# Reading a nanobody interface on a Thorsellia YPEB-domain protein

The surface this nanobody covers is a stretch of strand with neighbouring loops and the end of a helix, where hydrophobic side chains sit among charged ones. It belongs to a peptidase propeptide and YPEB domain-containing protein from Thorsellia, possibly represented here by just one domain.

Target sequence: MKTQFFPMLLVASLSILLPNTEVFAKKSEQEMVRDAVRRGEILPLKQILELVNAEFDGDIIEIELDEDDDEWVYEIKVLTPQNRILEIEIDARKGRILDVDHK

Starting nanobody: EVKLVESGGGLVQPGGSLRLSCAASGSTSSLFAMGWYRQTPGKQRDLVADITSYGSTYYGDSVKGRFTISRDNTKNTVYLQMNSLKPEDTAVYYCYGRVGRSPDYWGQGTQVTVSS

Folding the sequences together gives this model.
Amino acid sequence: MKTQFFPMLLVASLSILLPNTEVFAKKSEQEMVRDAVRRGEILPLKQILELVNAEFDGDIIEIELDEDDDEWVYEIKVLTPQNRILEIEIDARKGRILDVDHK
Amino acid sequence: EVKLVESGGGLVQPGGSLRLSCAASGSTSSLFAMGWYRQTPGKQRDLVADITSYGSTYYGDSVKGRFTISRDNTKNTVYLQMNSLKPEDTAVYYCYGRVGRSPDYWGQGTQVTVSS
Repeated sequence: MKTQFFPMLLVASLSILLPNTEVFAKKSEQEMVRDAVRRGEILPLKQILELVNAEFDGDIIEIELDEDDDEWVYEIKVLTPQNRILEIEIDARKGRILDVDHK
Repeated sequence: EVKLVESGGGLVQPGGSLRLSCAASGSTSSLFAMGWYRQTPGKQRDLVADITSYGSTYYGDSVKGRFTISRDNTKNTVYLQMNSLKPEDTAVYYCYGRVGRSPDYWGQGTQVTVSS
């Protein structure tokens, strides 16, 4: 049975086991991302933003990094000049555009 | 449904070039991306390159700078220009198409052999 896996988005807040979990989770998440970039597991955010700005017109209004089914995924919202929101999913390791959803 | 038909594989010397084509037919407007994977015996398929409906391209590290993916929207056809071929590029190349994150449609594959 292949892992039909729940989206890791539900577990993105994962470093929750310590006192002051909310504050620690935010710091732990930043440290986890920084360590992943340092180990070469994901691309630096700057590279991802350059990709998005090169391929899509508009303003980036939201950025999330989630682990989903053993993959790191940037979820980026862009407000287009037509006042629409694009939700862009990018493989954080490869910098590959996985999906674009129009809102 | 979408049907994918590859062509252009063959035998080529190291340093040579080949151009693969993949023609899509059927409900092609649903495709978000098309591209190629390749597979050598005993190994998993590796993503070689793809191109999205937005024109964004991706290349695997081992082919970046040597391979170029492009598309002809009027023919629903994607091309892979493979230059500076090496023996390690020898594989079956599968055209694929995807609606979302994962491959949804596969061609039958075309053999590329790079040998002296």

Every structure and binding outcome below comes from computation, with nothing measured in a lab. Numbering is sequential along each chain and follows no antibody scheme.

Each mutant is built on and compared with the working design, meaning the best so far. Replacements are always in the nanobody and are dropped unless stated otherwise.

## p.Tyr54Phe/p.Arg101Leu

Tyr54 in CDR2 rests on target Phe56 and Val100 and hydrogen-bonds to His102. Arg101 in CDR3 forms salt bridges with target Asp68 and Glu89 and lies against Val73 and Leu98.

Computed binding goes down, and the mutant has no reliable pose. A hydroxyl and a positive charge disappear together, so their effects cannot be separated.

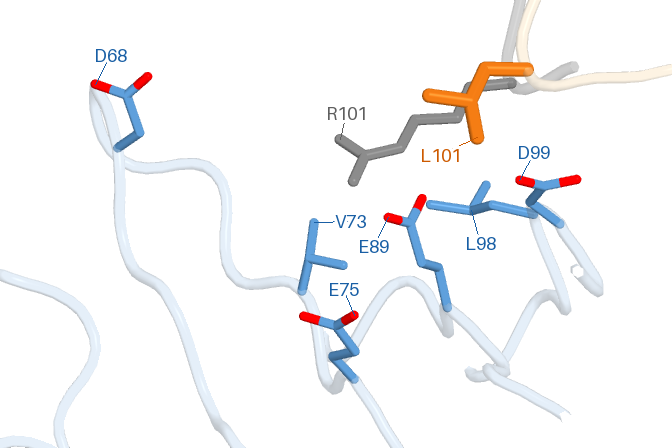
The p.Arg101Leu replacement near target Asp68, Glu89 and Leu98, with the old side chain gray, the new one orange and target residues blue. The close-ups each come from a single predicted structure, whose polar contacts are dashed; a bond that most other predictions lack is treated as absent in the text.

## p.Arg101Asn

Here only Arg101, the partner of target Asp68 and Glu89, changes.

This mutant is predicted to bind more weakly, and its placement is uncertain. Short, neutral asparagine probably lacks both the charge for those carboxylates and the reach to cover Val73 and Leu98.

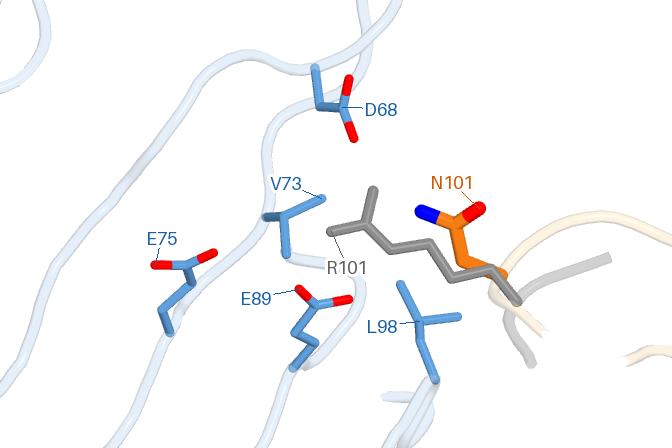
The p.Arg101Asn replacement with target Asp68, Val73, Glu89 and Leu98.

## p.Tyr54Ile/p.Tyr58Ile

Both tyrosines are in CDR2: Tyr54 meets target Phe56, Val100 and His102, while Tyr58 lies against target Lys94 and Arg96.

Computed binding drops, leaving no dependable pose. Branched isoleucine may fit those long target side chains less well than a flat ring, though either replacement could be responsible.

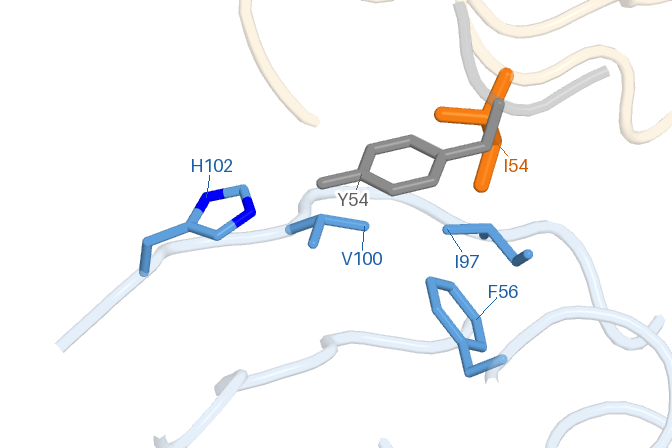
The p.Tyr54Ile replacement beside target Phe56, Val100 and His102.

## p.Tyr54Arg/p.Arg101Ala

Tyr54 covers target Phe56 and Val100, and Arg101 pairs with target Asp68 and Glu89.

Weaker binding is predicted, with the arrangement unresolved. Alanine cannot form salt bridges, and an arginine added in another loop seems not to compensate.

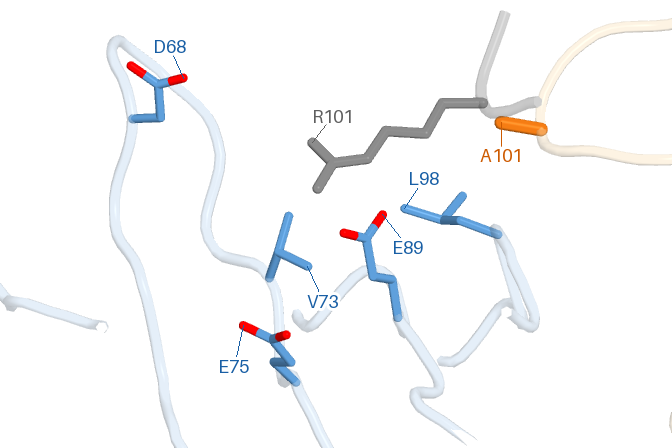
The p.Arg101Ala replacement near target Asp68, Glu89 and Leu98.

## p.Ser56Ile

Ser56 in CDR2 only grazes target Glu55 and Ile97.

Computed binding goes up. Ile56 nestles against target Glu55, Phe56 and Ile97, probably filling space that serine leaves open at the helix end. It joins the working design.

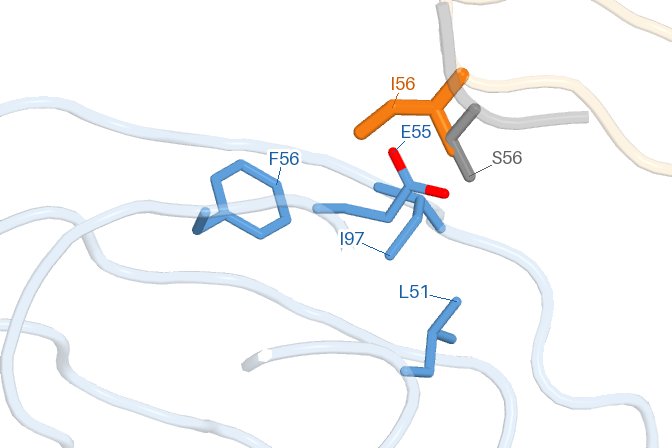
The p.Ser56Ile replacement among target Glu55, Phe56 and Ile97.

## p.Ile56Met/p.Arg101Asp

Ile56 touches target Glu55, Phe56 and Ile97, while Arg101 bridges to target Asp68 and Glu89.

The pair is predicted to bind far more weakly and yields no trustworthy pose. Aspartate would face like charges, a plausible cause, although methionine's share is unknown.

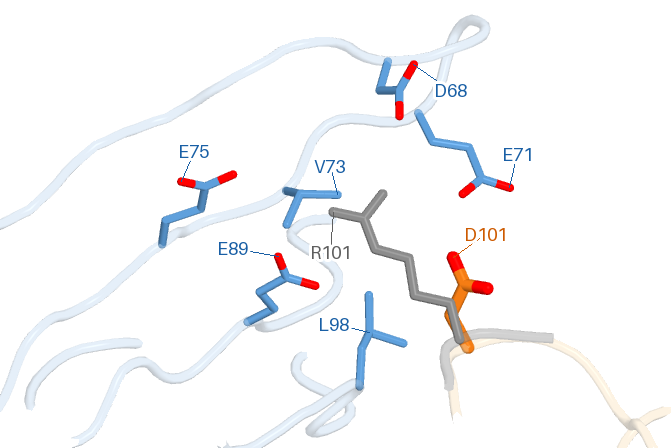
The p.Arg101Asp replacement near target Asp68, Glu71, Glu75 and Glu89.

## p.Thr52Tyr/p.Ser53Phe

In CDR2, Thr52 leans on target Ile97, and Ser53 has no consistent target partner.

Computed binding falls sharply, and the nanobody cannot be placed with confidence. Two new rings directly before Tyr54 may crowd the loop.

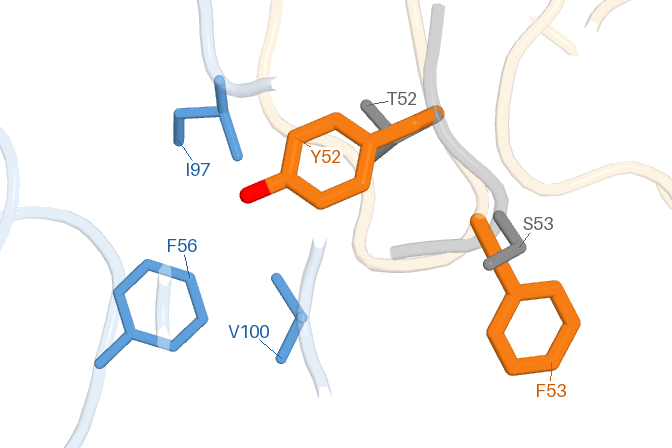
The p.Thr52Tyr/p.Ser53Phe replacements near target Phe56, Ile97 and Val100.

## p.Tyr54Asn/p.Tyr58Lys

Tyr54 contacts target Phe56, Val100 and His102, and Tyr58 contacts target Lys94 and Arg96.

Much weaker binding is predicted, without a settled pose. Lysine next to two positive target residues could be repelled, but it is not tested alone.

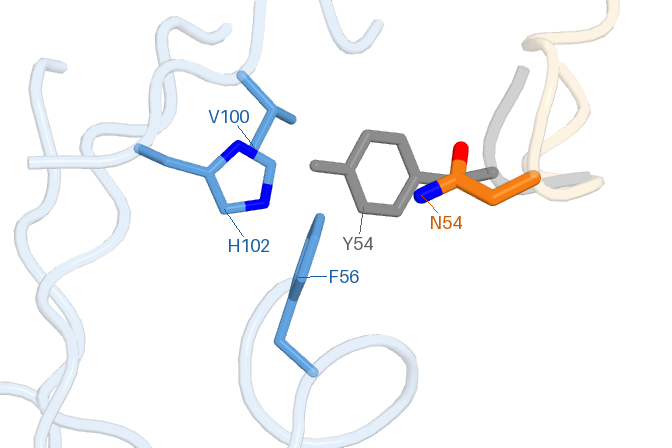
The p.Tyr54Asn replacement, overlaid on the earlier pose, with target Phe56, Val100 and His102.

## p.Thr52Tyr

Thr52, which sits against target Ile97, is now replaced by itself.

Computed binding goes down steeply and no clear pose emerges, so the loss does not require Phe53. The loop as it stands may have no room for a ring at 52.

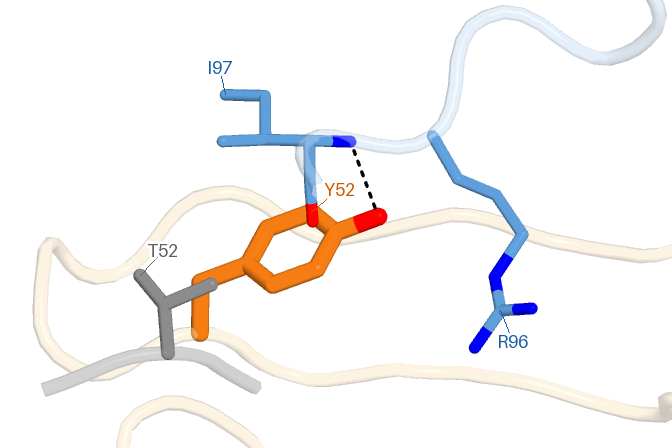
The p.Thr52Tyr replacement beside target Arg96 and Ile97.

## p.Phe32Asn/p.Arg101Lys

Phe32 in CDR1 spans target Ile97, Leu98, Asp99 and Val100. Arg101 holds target Asp68 and Glu89.

This mutant is predicted to bind much more weakly, with its position in doubt. Asparagine gives up a broad hydrophobic face, and lysine keeps the charge without arginine's forked tip. Either could matter.

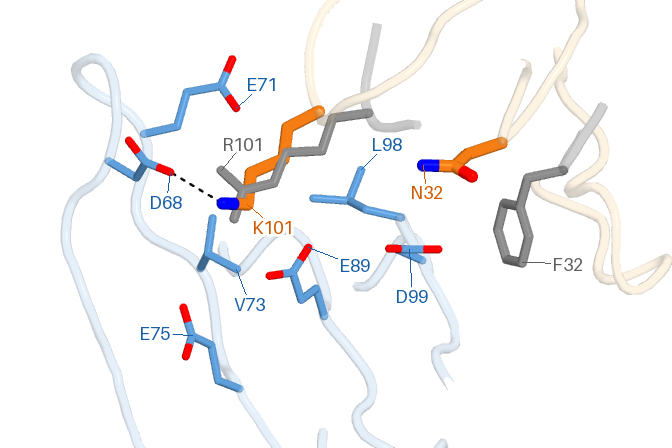
The p.Phe32Asn/p.Arg101Lys replacements with target Asp68, Glu89, Leu98 and Asp99.

## p.Asp50Trp/p.Tyr54Glu

Asp50 in CDR2 forms a salt bridge with target Arg96, while Tyr54 lies on target Phe56 and Val100.

There is a large drop in computed binding and no credible pose. Trading Arg96's counter-charge for a bulky ring is a likely cost, with Glu54 possibly adding to it.

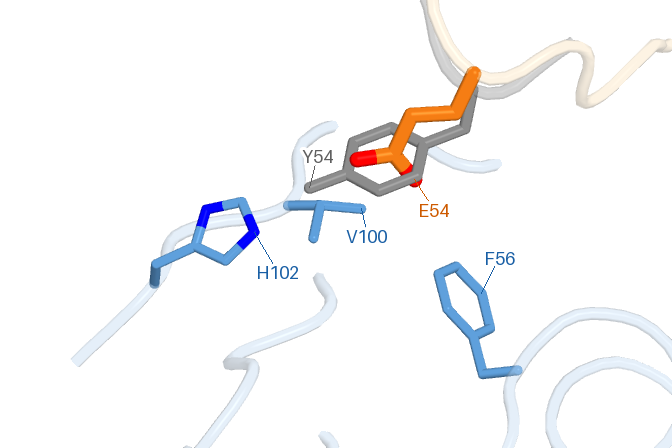
The p.Tyr54Glu replacement, laid over the earlier pose, near target Phe56, Val100 and His102.

## p.Tyr54Gly/p.Tyr58Glu

These tyrosines cover target Phe56 and Val100, and target Lys94 and Arg96, respectively.

The mutant is predicted to bind far more weakly, and its orientation is unclear. Glutamate looks complementary to the positive pair, so the result hints that charge cannot stand in for a ring at 58, although Gly54 complicates the reading.

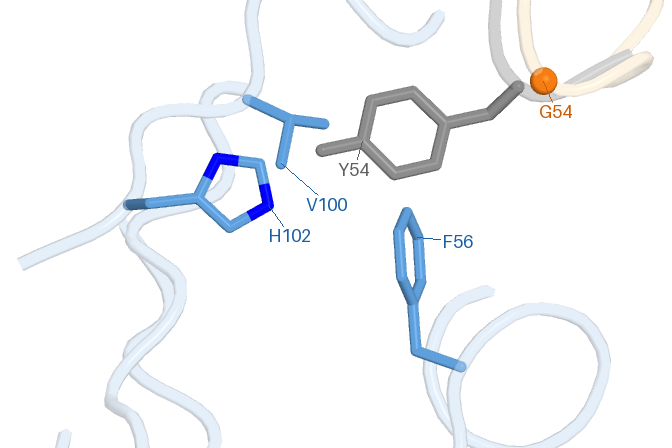
The p.Tyr54Gly replacement, superposed on the earlier pose, with target Phe56, Val100 and His102.

## p.Asp50Glu/p.Tyr58Trp

Asp50 pairs with target Arg96, and Tyr58 rests on both Lys94 and Arg96.

Tighter binding is predicted. Glu50 keeps the salt bridge and also lies against Arg96. Trp58 retains the ring contacts and adds a hydrogen bond to the Lys94 backbone, while nanobody Tyr96 loses its bond to Arg96.

The longer acid and wider ring may enclose the arginine better, but neither can take sole credit. Both enter the working design.

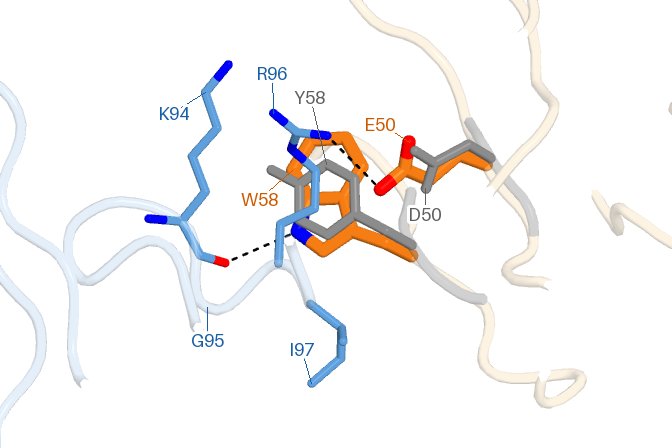
The p.Asp50Glu/p.Tyr58Trp replacements around target Lys94, Gly95 and Arg96.

## p.Trp58Gln/p.Arg98Leu

Trp58 engages target Lys94 and Arg96. Arg98 in CDR3 hydrogen-bonds to the backbone of target Ile97 and Leu98, while sitting close to the like charge of Arg96.

Computed binding plunges, and no pose is convincing. Any relief from repulsion seems outweighed by losing the ring, the backbone bonds or both.

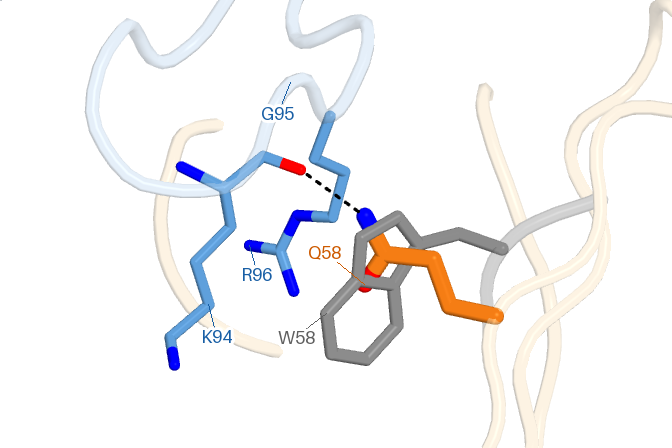
The p.Trp58Gln replacement next to target Lys94, Gly95 and Arg96.

## p.Glu50Asp/p.Tyr54His

Glu50 touches and charge-pairs with target Arg96, and Tyr54 still reaches target Phe56, Val100 and His102.

The mutant is predicted to bind more weakly. Asp50 keeps both kinds of contact with Arg96, but His54 finds no stable partner, and Arg101 loses a salt bridge that the working design makes to target Glu71. These changes do not show which replacement is costly.

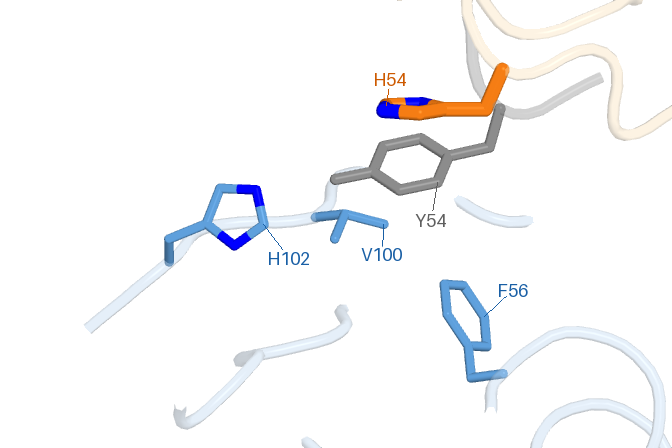
The p.Tyr54His replacement near target Phe56, Val100 and His102.

## p.Tyr54Gly

This replacement alone removes the side chain that meets target Phe56, Val100 and His102.

Computed binding is essentially unchanged. Gly54 makes no lasting contact, and the bridge from Arg101 to target Glu71 disappears again. Tyr54 thus seems dispensable here, which cautions against blaming earlier losses on its missing contacts. The working design stays as it is.

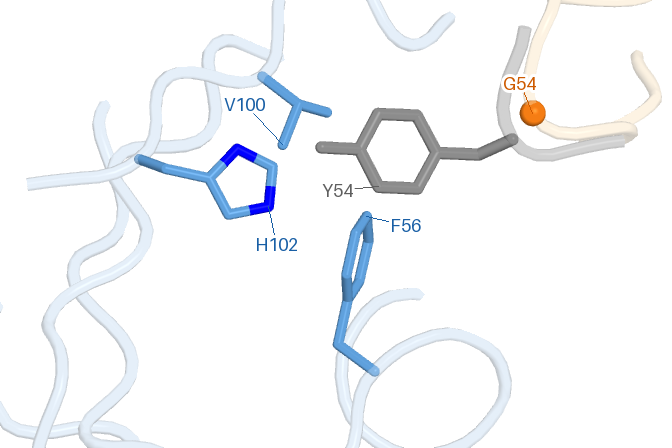
The p.Tyr54Gly replacement with target Phe56, Val100 and His102.

## p.Thr52Tyr/p.Tyr54Gly

In the working design, Thr52 now only brushes target Ile97, while Tyr54 keeps its contacts with target Phe56, Val100 and His102.

Computed binding rises, and the nanobody shifts on the target. Tyr52 lies against target Glu55 and Ile97 and hydrogen-bonds to the Ile97 backbone. The backbones of Gly54 and Gly55 both bond to Glu55. Ile56 trades target Phe56 for Ala54, and Phe32 picks up Phe56 while leaving Leu98 and Asp99.

Since Gly54 alone is neutral, the gain appears to need Tyr52. Glycine may give the loop the room and flexibility to seat that ring. However, the earlier Tyr52 mutants also lack Glu50 and Trp58, which could contribute. Both replacements are carried forward.

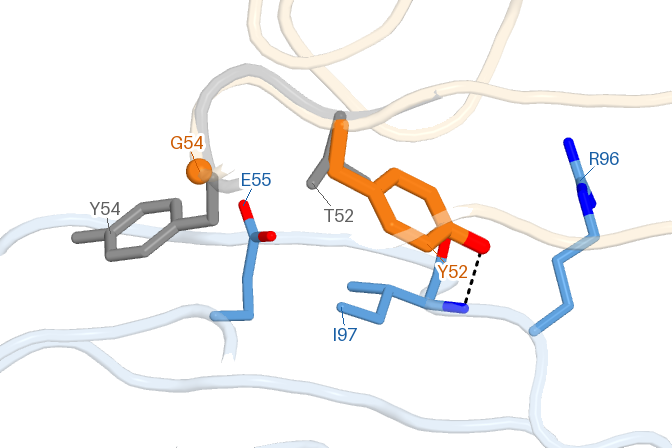
The p.Thr52Tyr/p.Tyr54Gly replacements with target Glu55, Arg96 and Ile97, the old binder laid onto the new pose.

## p.Tyr52His/p.Gly100Val

Tyr52 contacts target Glu55 and Ile97, including the Ile97 backbone. Gly100 in CDR3 only skims target Leu98 and Asp99.

Far weaker binding is predicted, with no well-defined pose. Histidine may be too short for the backbone bond, or valine may strain the loop between Arg98 and Arg101.

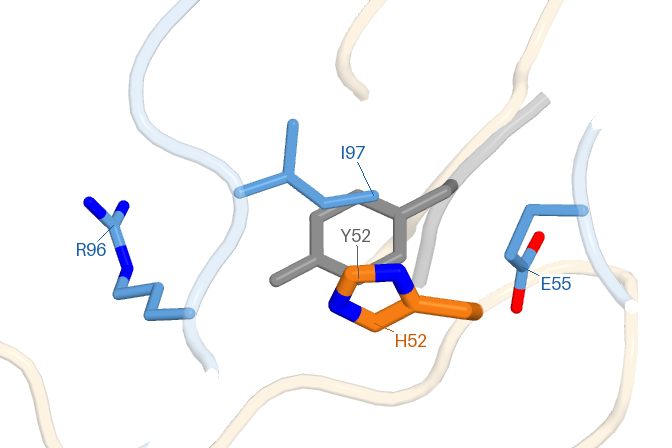
The p.Tyr52His replacement beside target Glu55, Arg96 and Ile97.

## p.Ile56Thr

Ile56 sits on target Ala54 and Glu55, and its backbone hydrogen-bonds to Glu55.

Computed binding holds about level. Thr56 preserves those contacts and adds another hydrogen bond to Glu55, perhaps balancing its smaller hydrophobic surface. Ile56 stays in the working design.

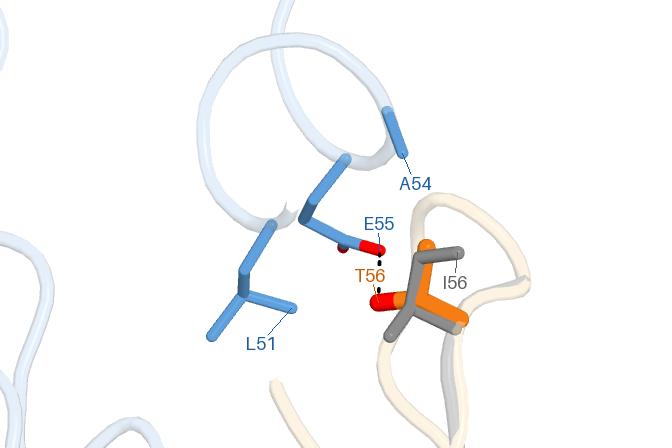
The p.Ile56Thr replacement near target Leu51, Ala54 and Glu55.

## The resulting design

The best design overall carries p.Asp50Glu/p.Thr52Tyr/p.Tyr54Gly/p.Ser56Ile/p.Tyr58Trp. It is predicted to bind far more tightly than the starting nanobody, though confidence in the modelled interface is only moderate.

Final nanobody: EVKLVESGGGLVQPGGSLRLSCAASGSTSSLFAMGWYRQTPGKQRDLVAEIYSGGITWYGDSVKGRFTISRDNTKNTVYLQMNSLKPEDTAVYYCYGRVGRSPDYWGQGTQVTVSS

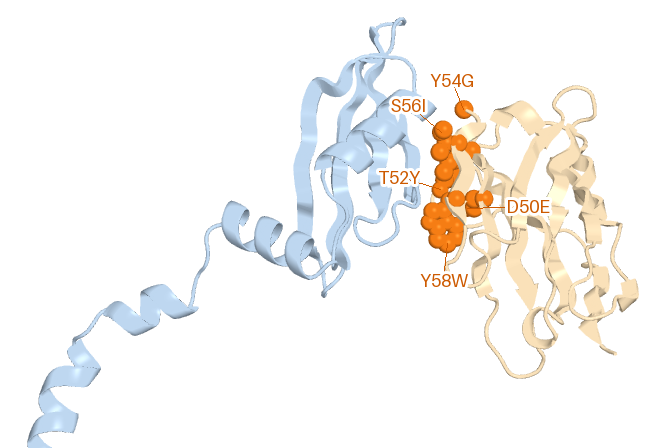
The whole final complex, with the target pale blue, the nanobody pale orange and the changed side chains as orange spheres.

## What this target wants from a binder

Around target Lys94 and Arg96, the predictions favor an acid at nanobody position 50 and a large aromatic at 58, with glutamate and tryptophan the best pairing tried. Framework Leu47 also rests on Arg96.

At target Glu55 and Ile97, they favor Tyr52 together with Gly54, in a loop whose backbone can bond to Glu55. Position 56 takes a branched side chain, isoleucine or threonine, against the helix end.

They also favor retaining Arg101, which finishes paired with target Glu89 and lying on Leu98 and Asp99. Phe32 covers target Phe56, Ile97 and Val100, and Arg98 bonds to the backbone of target Ile97 and Leu98. Both look worth keeping, though neither is replaced alone.

The computed results argue against neutral or acidic residues at 101, losing the acid at 50 or the ring at 58, and adding Tyr52 while Tyr54 remains. Much of that evidence comes from double mutants with uncertain poses, so it speaks more firmly about combinations than about single residues.